Nanobody variants against the Prp protease of Bombilactobacillus

A valine at the start of a helix is the most distinctive residue of this site, a small hydrophobic knob between a lysine and a glutamine. It belongs to the ribosomal processing cysteine protease Prp from Bombilactobacillus, and the binder is a nanobody (VHH). Every structure and outcome here comes from computer prediction, with nothing measured at the bench.

Target sequence: MILAQFWRNKSQQVVALEITGHADAGPYGQDIVCAAVSAVTIGTINSLQQIAHANPQVQEDSEAGGYLKCRVDYQSLTKVQDLIAAQTLMLHCCQTIQAIATNYADFIQVKIEDFSS

Starting nanobody: EVQLVESGGGLVQAGGSLRLFCAASGFPFRFYATAWLRQAPGKRREWVATIGAFGTTFYADSVKDRFTISRDNAKNTVSLQMNSLKPEDTAIYFCARIAPIGELRSISGIDYWGQGTQVTVSS

The predicted pose of the binder on its target:
Amino acid sequence: MILAQFWRNKSQQVVALEITGHADAGPYGQDIVCAAVSAVTIGTINSLQQIAHANPQVQEDSEAGGYLKCRVDYQSLTKVQDLIAAQTLMLHCCQTIQAIATNYADFIQVKIEDFSS
Amino acid sequence: EVQLVESGGGLVQAGGSLRLFCAASGFPFRFYATAWLRQAPGKRREWVATIGAFGTTFYADSVKDRFTISRDNAKNTVSLQMNSLKPEDTAIYFCARIAPIGELRSISGIDYWGQGTQVTVSS
Repeated sequence: MILAQFWRNKSQQVVALEITGHADAGPYGQDIVCAAVSAVTIGTINSLQQIAHANPQVQEDSEAGGYLKCRVDYQSLTKVQDLIAAQTLMLHCCQTIQAIATNYADFIQVKIEDFSS
Repeated sequence: EVQLVESGGGLVQAGGSLRLFCAASGFPFRFYATAWLRQAPGKRREWVATIGAFGTTFYADSVKDRFTISRDNAKNTVSLQMNSLKPEDTAIYFCARIAPIGELRSISGIDYWGQGTQVTVSS
């Protein structure tokens, strides 16, 4: 089972993601979902760096079925276009993974949490 | 035609509050960052606060924790709540649109200003 968790700040912007179980070998259909989730999240992290200049904080561990956490600090950005790009990329990642989960509910669960402060 | 129209200025006692409004028209407002600037008598224009297209806020150190910038995309408005006002806050306040290549924390890259609204804080 892939678990994807997203956090939103007070302004409802996605600021962090955490993915587990995306590198785990699984039954028929899970390998396709793992590949899709990995491509979207890795692609998002690369684009945050190269397009948005956001310098995301990334924690990764390939053991135990895979672990990836990414956090973005929007307050560190200085250009209007970079802020828009970073927030769009994180929202797009969240929405894409939610769409995957709609079609593959047996293989992936998505959770969205709001920071209280 | 791009328009930014400020309102809500006036005379207020030190320690008081005012809320400024900026009505935007003639451009796709929801996709732009918007700033408040101010110009005190005899001084150069300075950046006060910015709100990004998706609601992220930035404040000059001199107004942080006293001022709150917000936006309403349904009404095409930006507002500035100003609390704990000081005589040094006396200025003409301008609503401004920031170009995509512009800065979030300065007047650099601002491509349109309104006419401004006067705020006067008496001691």

Numbering runs sequentially along each chain and follows no antibody scheme. The valine is target Val80, and its helix also presents Gln81, Leu83, Ile84 and Gln87. The nanobody surrounds Val80 with Ala33 from CDR1 and with Ile98 and Leu104 from CDR3, while CDR2 lies farther along the helix and reaches target Gln13 and Gln75. Each step mutates the best design so far and is compared with it.

1. Aspartate in place of Glu103, in CDR3, sharply reduces predicted binding. The glutamate rests against target Lys79 and forms a salt bridge with it, whereas the variant has no reliable binding pose. Aspartate keeps the charge but is a methylene shorter, so reach may matter in the loop as it sits in the starting design.

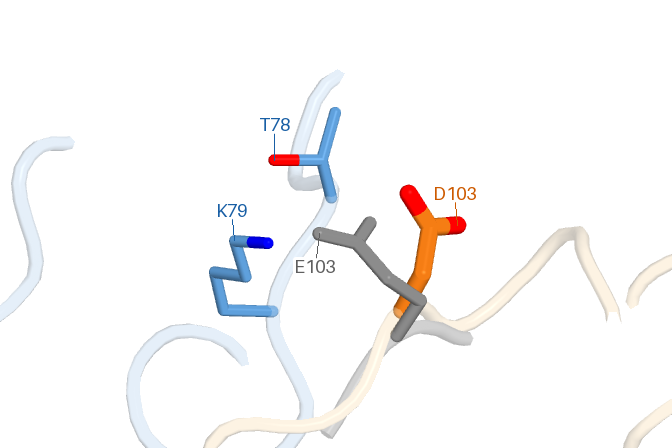
Aspartate in place of Glu103 beside target Thr78 and Lys79, with the old side chain gray, the new one orange and target residues blue. In every panel, a dashed line is a polar contact in that particular model; the discussion ignores those that don't recur across predictions.

2. Phenylalanine in place of Ala53, in CDR2, brings a large predicted loss. Alanine sets its methyl group against target Ile84, and with phenylalanine the complex can no longer be modelled with confidence. Both side chains are hydrophobic, which suggests that the trouble is the size of the aromatic ring.

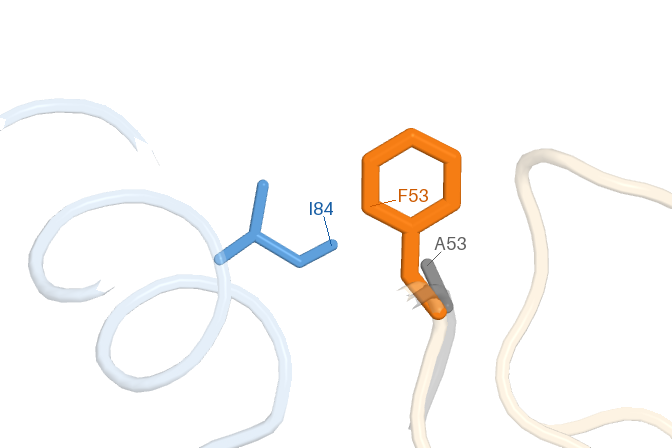
Phenylalanine in place of Ala53, with target Ile84.

3. With aspartate in place of Thr57, in CDR2, predicted binding is essentially unchanged. Either residue hydrogen bonds to target Gln75 through its own backbone, which probably explains why the side chain can be exchanged. The neighbouring binder Thr56 loses its hydrogen bond to target Gln13 at no evident cost. The mutation is not carried forward.

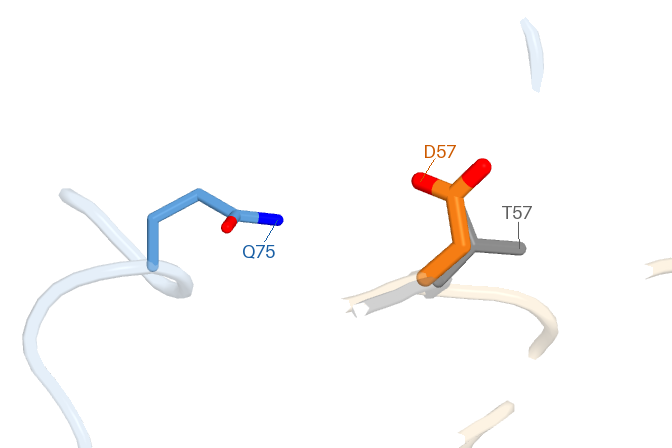
Aspartate in place of Thr57, with target Gln75.

4. Leucine in place of Ala99 and arginine in place of Glu103, both in CDR3, make predicted binding much weaker. Ala99 only grazes target Val80, and Glu103 pairs with target Lys79; the variant cannot be placed reliably. Leucine might crowd the loop, and arginine would bring a positive charge near the lysine, but the two effects cannot be separated.

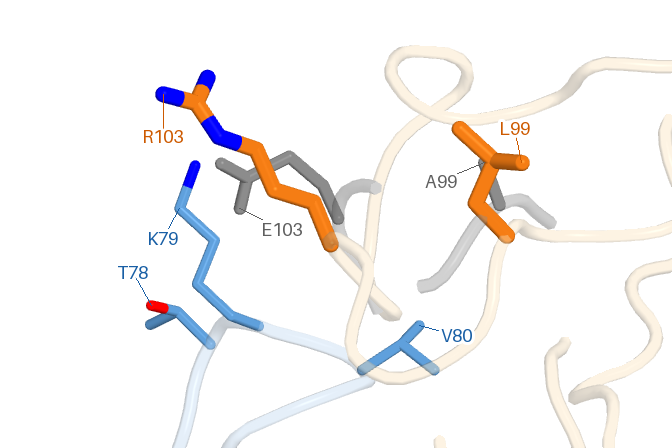
Leucine in place of Ala99 and arginine in place of Glu103, overlaid on the earlier pose with target Thr78, Lys79 and Val80.

5. Predicted affinity falls steeply with tryptophan in place of Ala99 and threonine in place of Glu103. No trustworthy pose remains to compare with the original contacts at target Val80 and Lys79. Tryptophan needs far more room than alanine, and neutral threonine cannot form a salt bridge, so either mutation could be responsible.

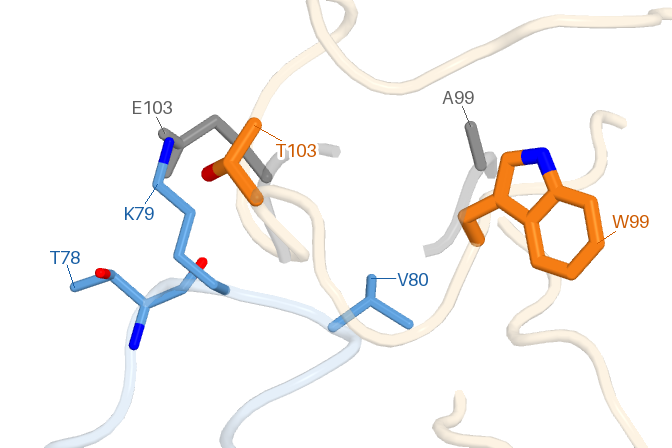
Tryptophan in place of Ala99 and threonine in place of Glu103, overlaid on the earlier pose with target Thr78, Lys79 and Val80.

6. With histidine in place of Thr56, in CDR2, the modelled interface deteriorates badly. Threonine hydrogen bonds to target Gln13 and Gln87, while the position of the histidine variant is uncertain. Histidine can form hydrogen bonds too, but its ring probably fits poorly where a compact hydroxyl reaches the glutamines.

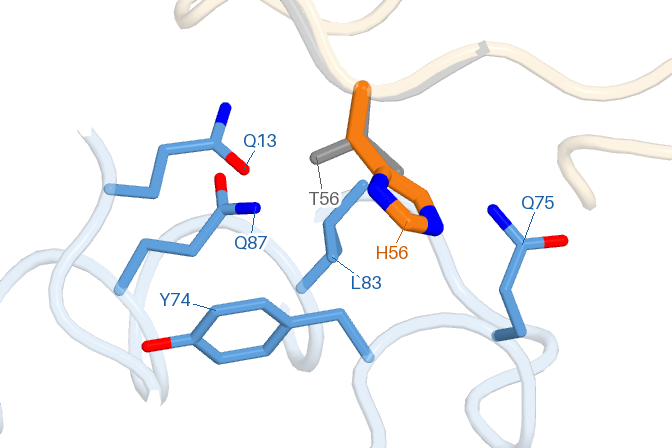
Histidine in place of Thr56, overlaid on the earlier pose with target Gln13, Tyr74, Gln75, Leu83 and Gln87.

7. Proline in place of Ala53, in CDR2, and valine in place of Ile110, in CDR3, bring a large predicted gain. Proline sits against target Ile84 as alanine does, and neither residue at 110 keeps a steady contact with the target. Elsewhere, binder Thr56 gains packing against target Leu83, and binder Glu103 loses its packing against target Lys79. Proline may stiffen CDR2 in a useful shape, though an indirect effect of the valine is also possible. Both mutations are carried forward.

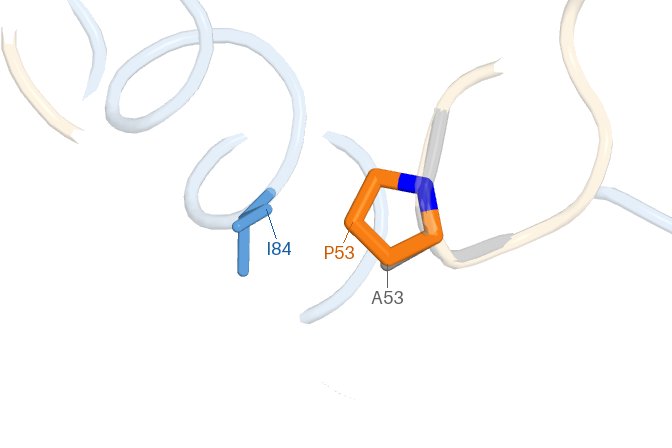
Proline in place of Ala53, with target Ile84.

8. Histidine in place of Gly52, in CDR2, together with tyrosine in place of Arg105, in CDR3, greatly reduces predicted binding. Gly52 lies just within reach of target Leu83, and Arg105 hydrogen bonds to the backbone of target Gln75 and Leu77. The variant has no dependable pose. There may be no room for a ring at 52, or tyrosine may fail to replace arginine as a donor to backbone carbonyls.

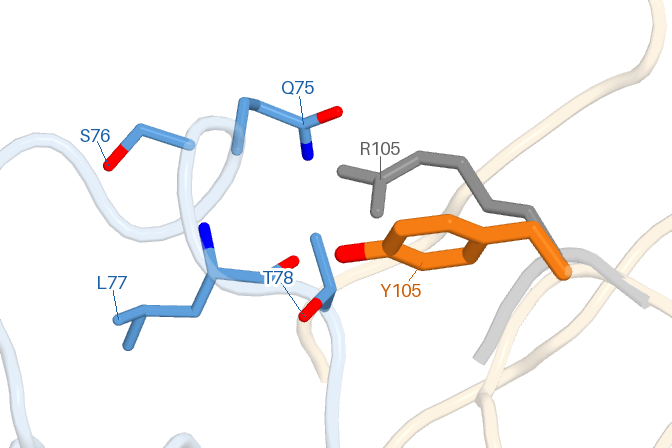
Tyrosine in place of Arg105, overlaid on the earlier pose with target Gln75, Ser76, Leu77 and Thr78.

9. Isoleucine in place of Pro100, in CDR3, makes predicted binding far weaker. Proline forms a main-chain hydrogen bond with the backbone of target Gln81, and the variant cannot be docked with confidence. Isoleucine has the same backbone carbonyl to offer, so the likely value of proline is that its ring holds the loop in a suitable shape.

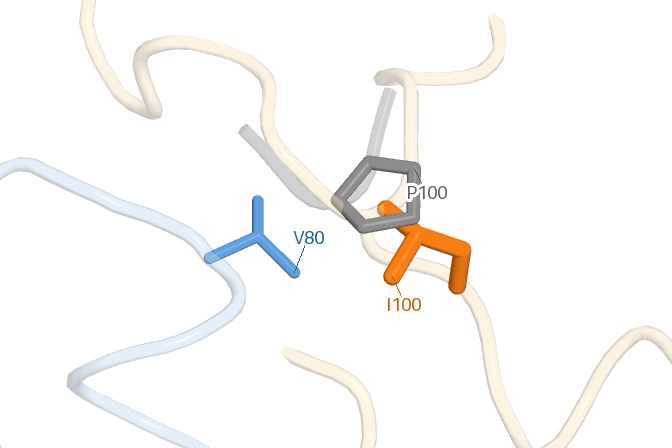
Isoleucine in place of Pro100, with target Val80.

10. Tyrosine in place of Leu104, in CDR3, causes a steep fall in predicted affinity. Leucine nestles against target Thr78, Lys79, Val80 and Leu83, and its backbone hydrogen bonds to that of Thr78. No convincing pose emerges with tyrosine. A longer, flat side chain with a polar tip presumably suits this niche less well than a branched aliphatic one.

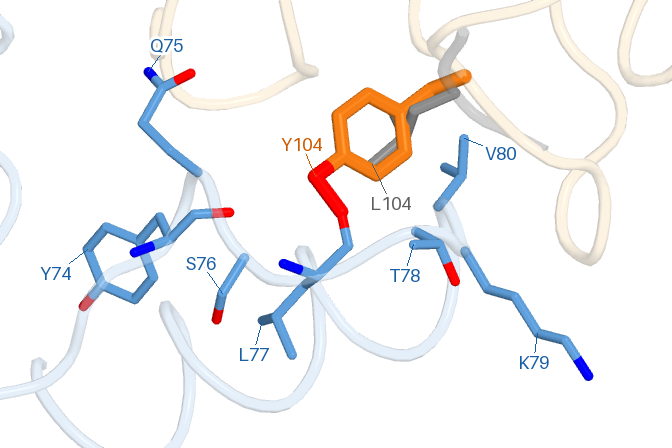
Tyrosine in place of Leu104, with the target stretch from Tyr74 to Val80.

11. Histidine in place of Glu103 and glutamine in place of Arg105 give a large predicted loss. In the best design so far, Glu103 only brushes target Thr78 and Lys79, while Arg105 still bonds to the backbone of target Gln75 and Leu77. The placement of the variant is unreliable. Losing the reach and charge of arginine is a plausible cause, but the histidine may contribute as well.

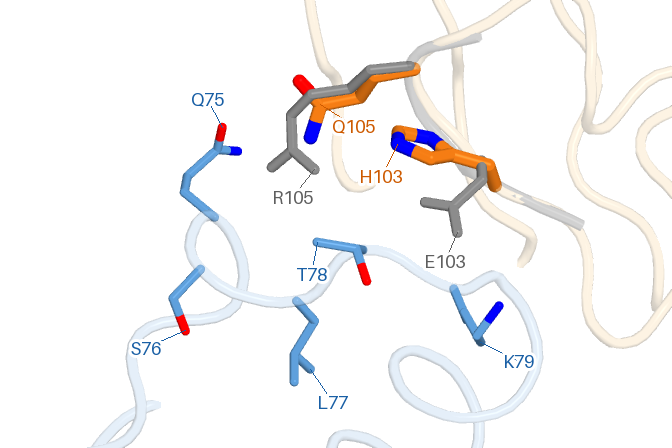
Histidine in place of Glu103 and glutamine in place of Arg105, overlaid on the earlier pose with target Gln75 through Lys79.

12. With threonine in place of Phe54 and histidine in place of Phe58, both in CDR2, the modelled interface deteriorates severely. Phe54 covers target Gln13, Ile84 and Gln87 and bonds to Gln13 through its backbone, while Phe58 leans on target Gln75 and Leu83. The variant yields no credible pose. Smaller, more polar residues probably cover the hydrophobic face of the helix less well, although the share of each mutation is unknown.

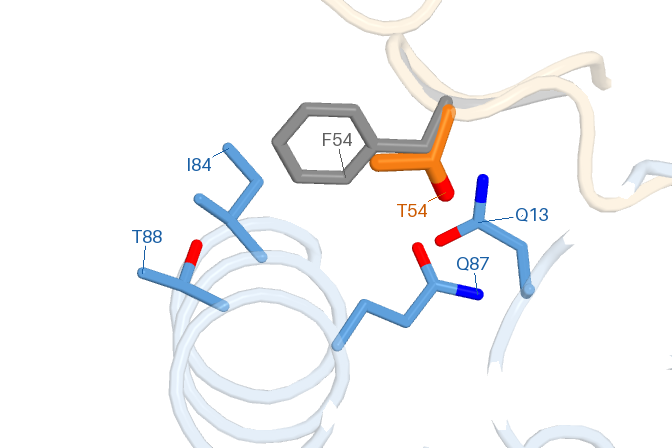
Threonine in place of Phe54, overlaid on the earlier pose with target Gln13, Ile84, Gln87 and Thr88.

13. Asparagine in place of Ile101, in CDR3, makes predicted binding stronger. Isoleucine lies against target Gln81, whereas asparagine makes only glancing contact with Lys79 and Gln81. Binder Arg105 also gains a further hydrogen bond to target Gln75. A polar residue may suit these polar neighbours and let the loop settle, though its own contacts do not explain the gain. This mutation is carried forward.

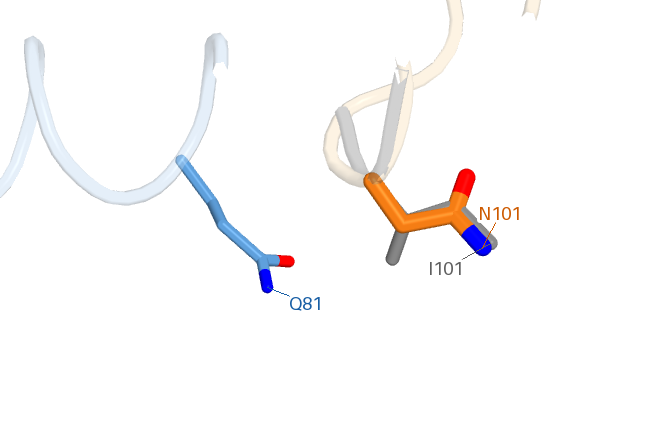
Asparagine in place of Ile101, with target Gln81.

14. Proline in place of Ala33, in CDR1, and valine in place of Asn101 sharply reduce predicted binding. Proline keeps the contact with target Val80, and valine presses on target Gln81, which asparagine only skims. Binder Gly102 gains a backbone hydrogen bond to Gln81, and binder Glu103 regains its packing and salt bridge with target Lys79. However, binder Thr56 comes away from Leu83, Ile98 comes away from Val80, and Pro100 loses its backbone bond to Gln81. Either mutation could drive this rearrangement, in which the new contacts apparently fail to repay those lost.

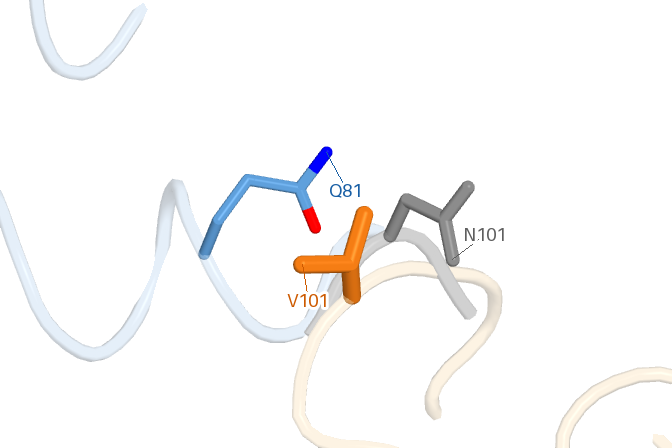
Valine in place of Asn101, with target Gln81.

15. Predicted affinity falls with glutamate in place of Ile98 and aspartate in place of Glu103, both in CDR3. Residue 98 still lies against target Val80, and residue 103 still only grazes target Thr78, so the contacts alone do not explain the loss. Chemically, a carboxylate is a poorer partner than isoleucine for a valine, and may pay for shedding water there.

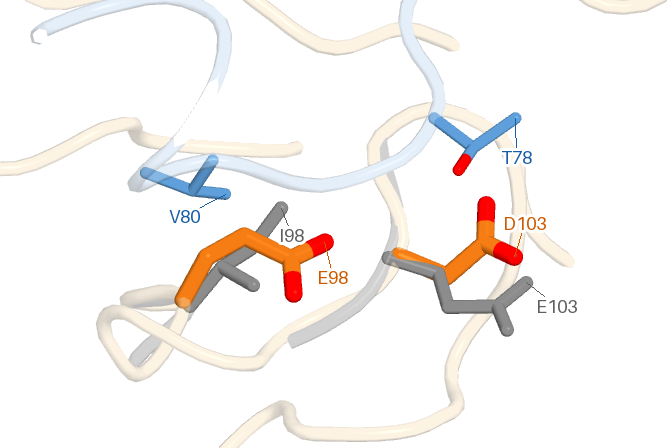
Glutamate in place of Ile98 and aspartate in place of Glu103, with target Thr78 and Val80.

16. Serine in place of Thr56 and valine in place of Glu103 leave predicted binding weaker. Serine keeps the contact with target Leu83 and the hydrogen bond to Gln87 but loses the bond to Gln13. Valine, like glutamate, hardly reaches target Thr78. The Gln13 bond also disappears in step 3 without a penalty, so the missing methyl group at 56 or the valine at 103 may matter more.

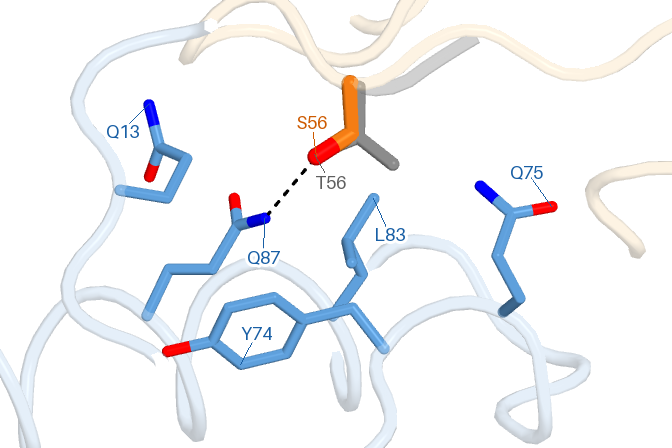
Serine in place of Thr56, with target Gln13, Tyr74, Gln75, Leu83 and Gln87.

17. With aspartate in place of Glu103 on its own, predicted binding stays about the same. Both residues merely brush target Thr78, and binder Arg105 loses its added bond to target Gln75. The mutation is not kept, but it points to glutamate at 98 as the likely cause of the loss in step 15. It also shows how much context matters: the same mutation is costly in step 1, perhaps because Glu103 there is closely engaged with target Lys79.

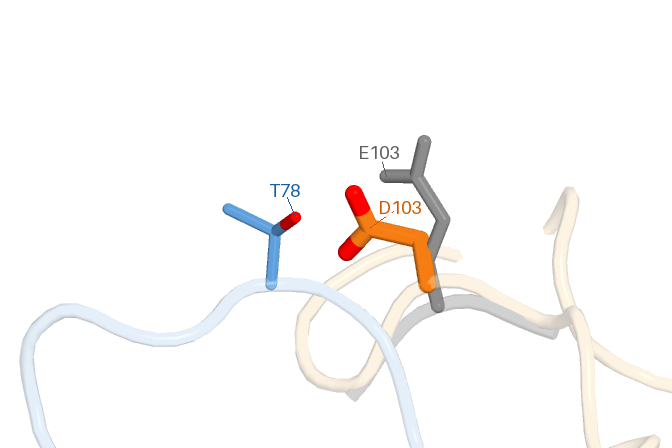
Aspartate in place of Glu103, with target Thr78.

The best design overall is the one from step 13, with proline in place of Ala53, asparagine in place of Ile101 and valine in place of Ile110. Its predicted binding is far stronger than that of the starting nanobody, and its interface is modelled with confidence.

Final nanobody: EVQLVESGGGLVQAGGSLRLFCAASGFPFRFYATAWLRQAPGKRREWVATIGPFGTTFYADSVKDRFTISRDNAKNTVSLQMNSLKPEDTAIYFCARIAPNGELRSISGVDYWGQGTQVTVSS

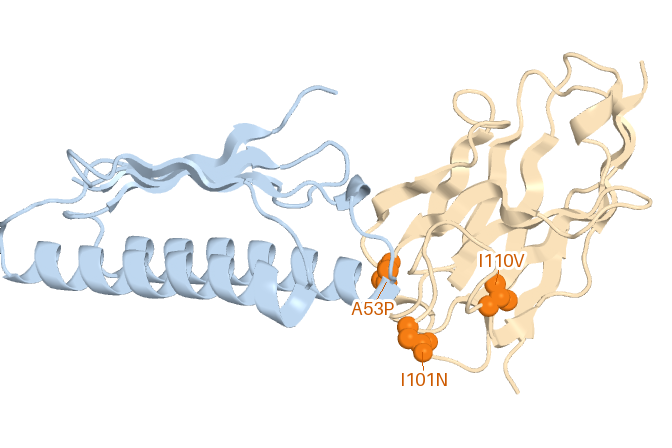
The whole final complex, with the target pale blue, the binder pale orange and the side chains that differ from the start as orange spheres.

The predictions favor a binder that covers target Val80, Leu83 and Ile84 with closely fitting hydrophobic side chains. In this nanobody, Ala33, Ile98 and Leu104 surround the valine, while compact Pro53 and aromatic Phe54 and Phe58 cover the rest of that helix face. The predicted benefit of Pro53 is seen only together with Val110.

Around that patch, the models favor hydrogen bonds from a well-shaped CDR3, whose backbone at Pro100, Gly102 and Leu104 pairs with the target backbone at Gln81, Val80 and Thr78. They also favor threonine at binder position 56 between target Gln13 and Gln87, arginine at 105 reaching the target backbone, and polar asparagine over isoleucine at 101. The salt bridge to target Lys79 appears dispensable in the best design, where either acidic residue serves at 103.

The predictions argue against aromatic rings at binder positions 53, 56 and 104, a negative charge at 98, and isoleucine in place of Pro100. Bulky residues at 52 and 99, proline at 33, and replacements for Phe54, Phe58 or Arg105 also look risky, although that evidence comes only from paired mutations.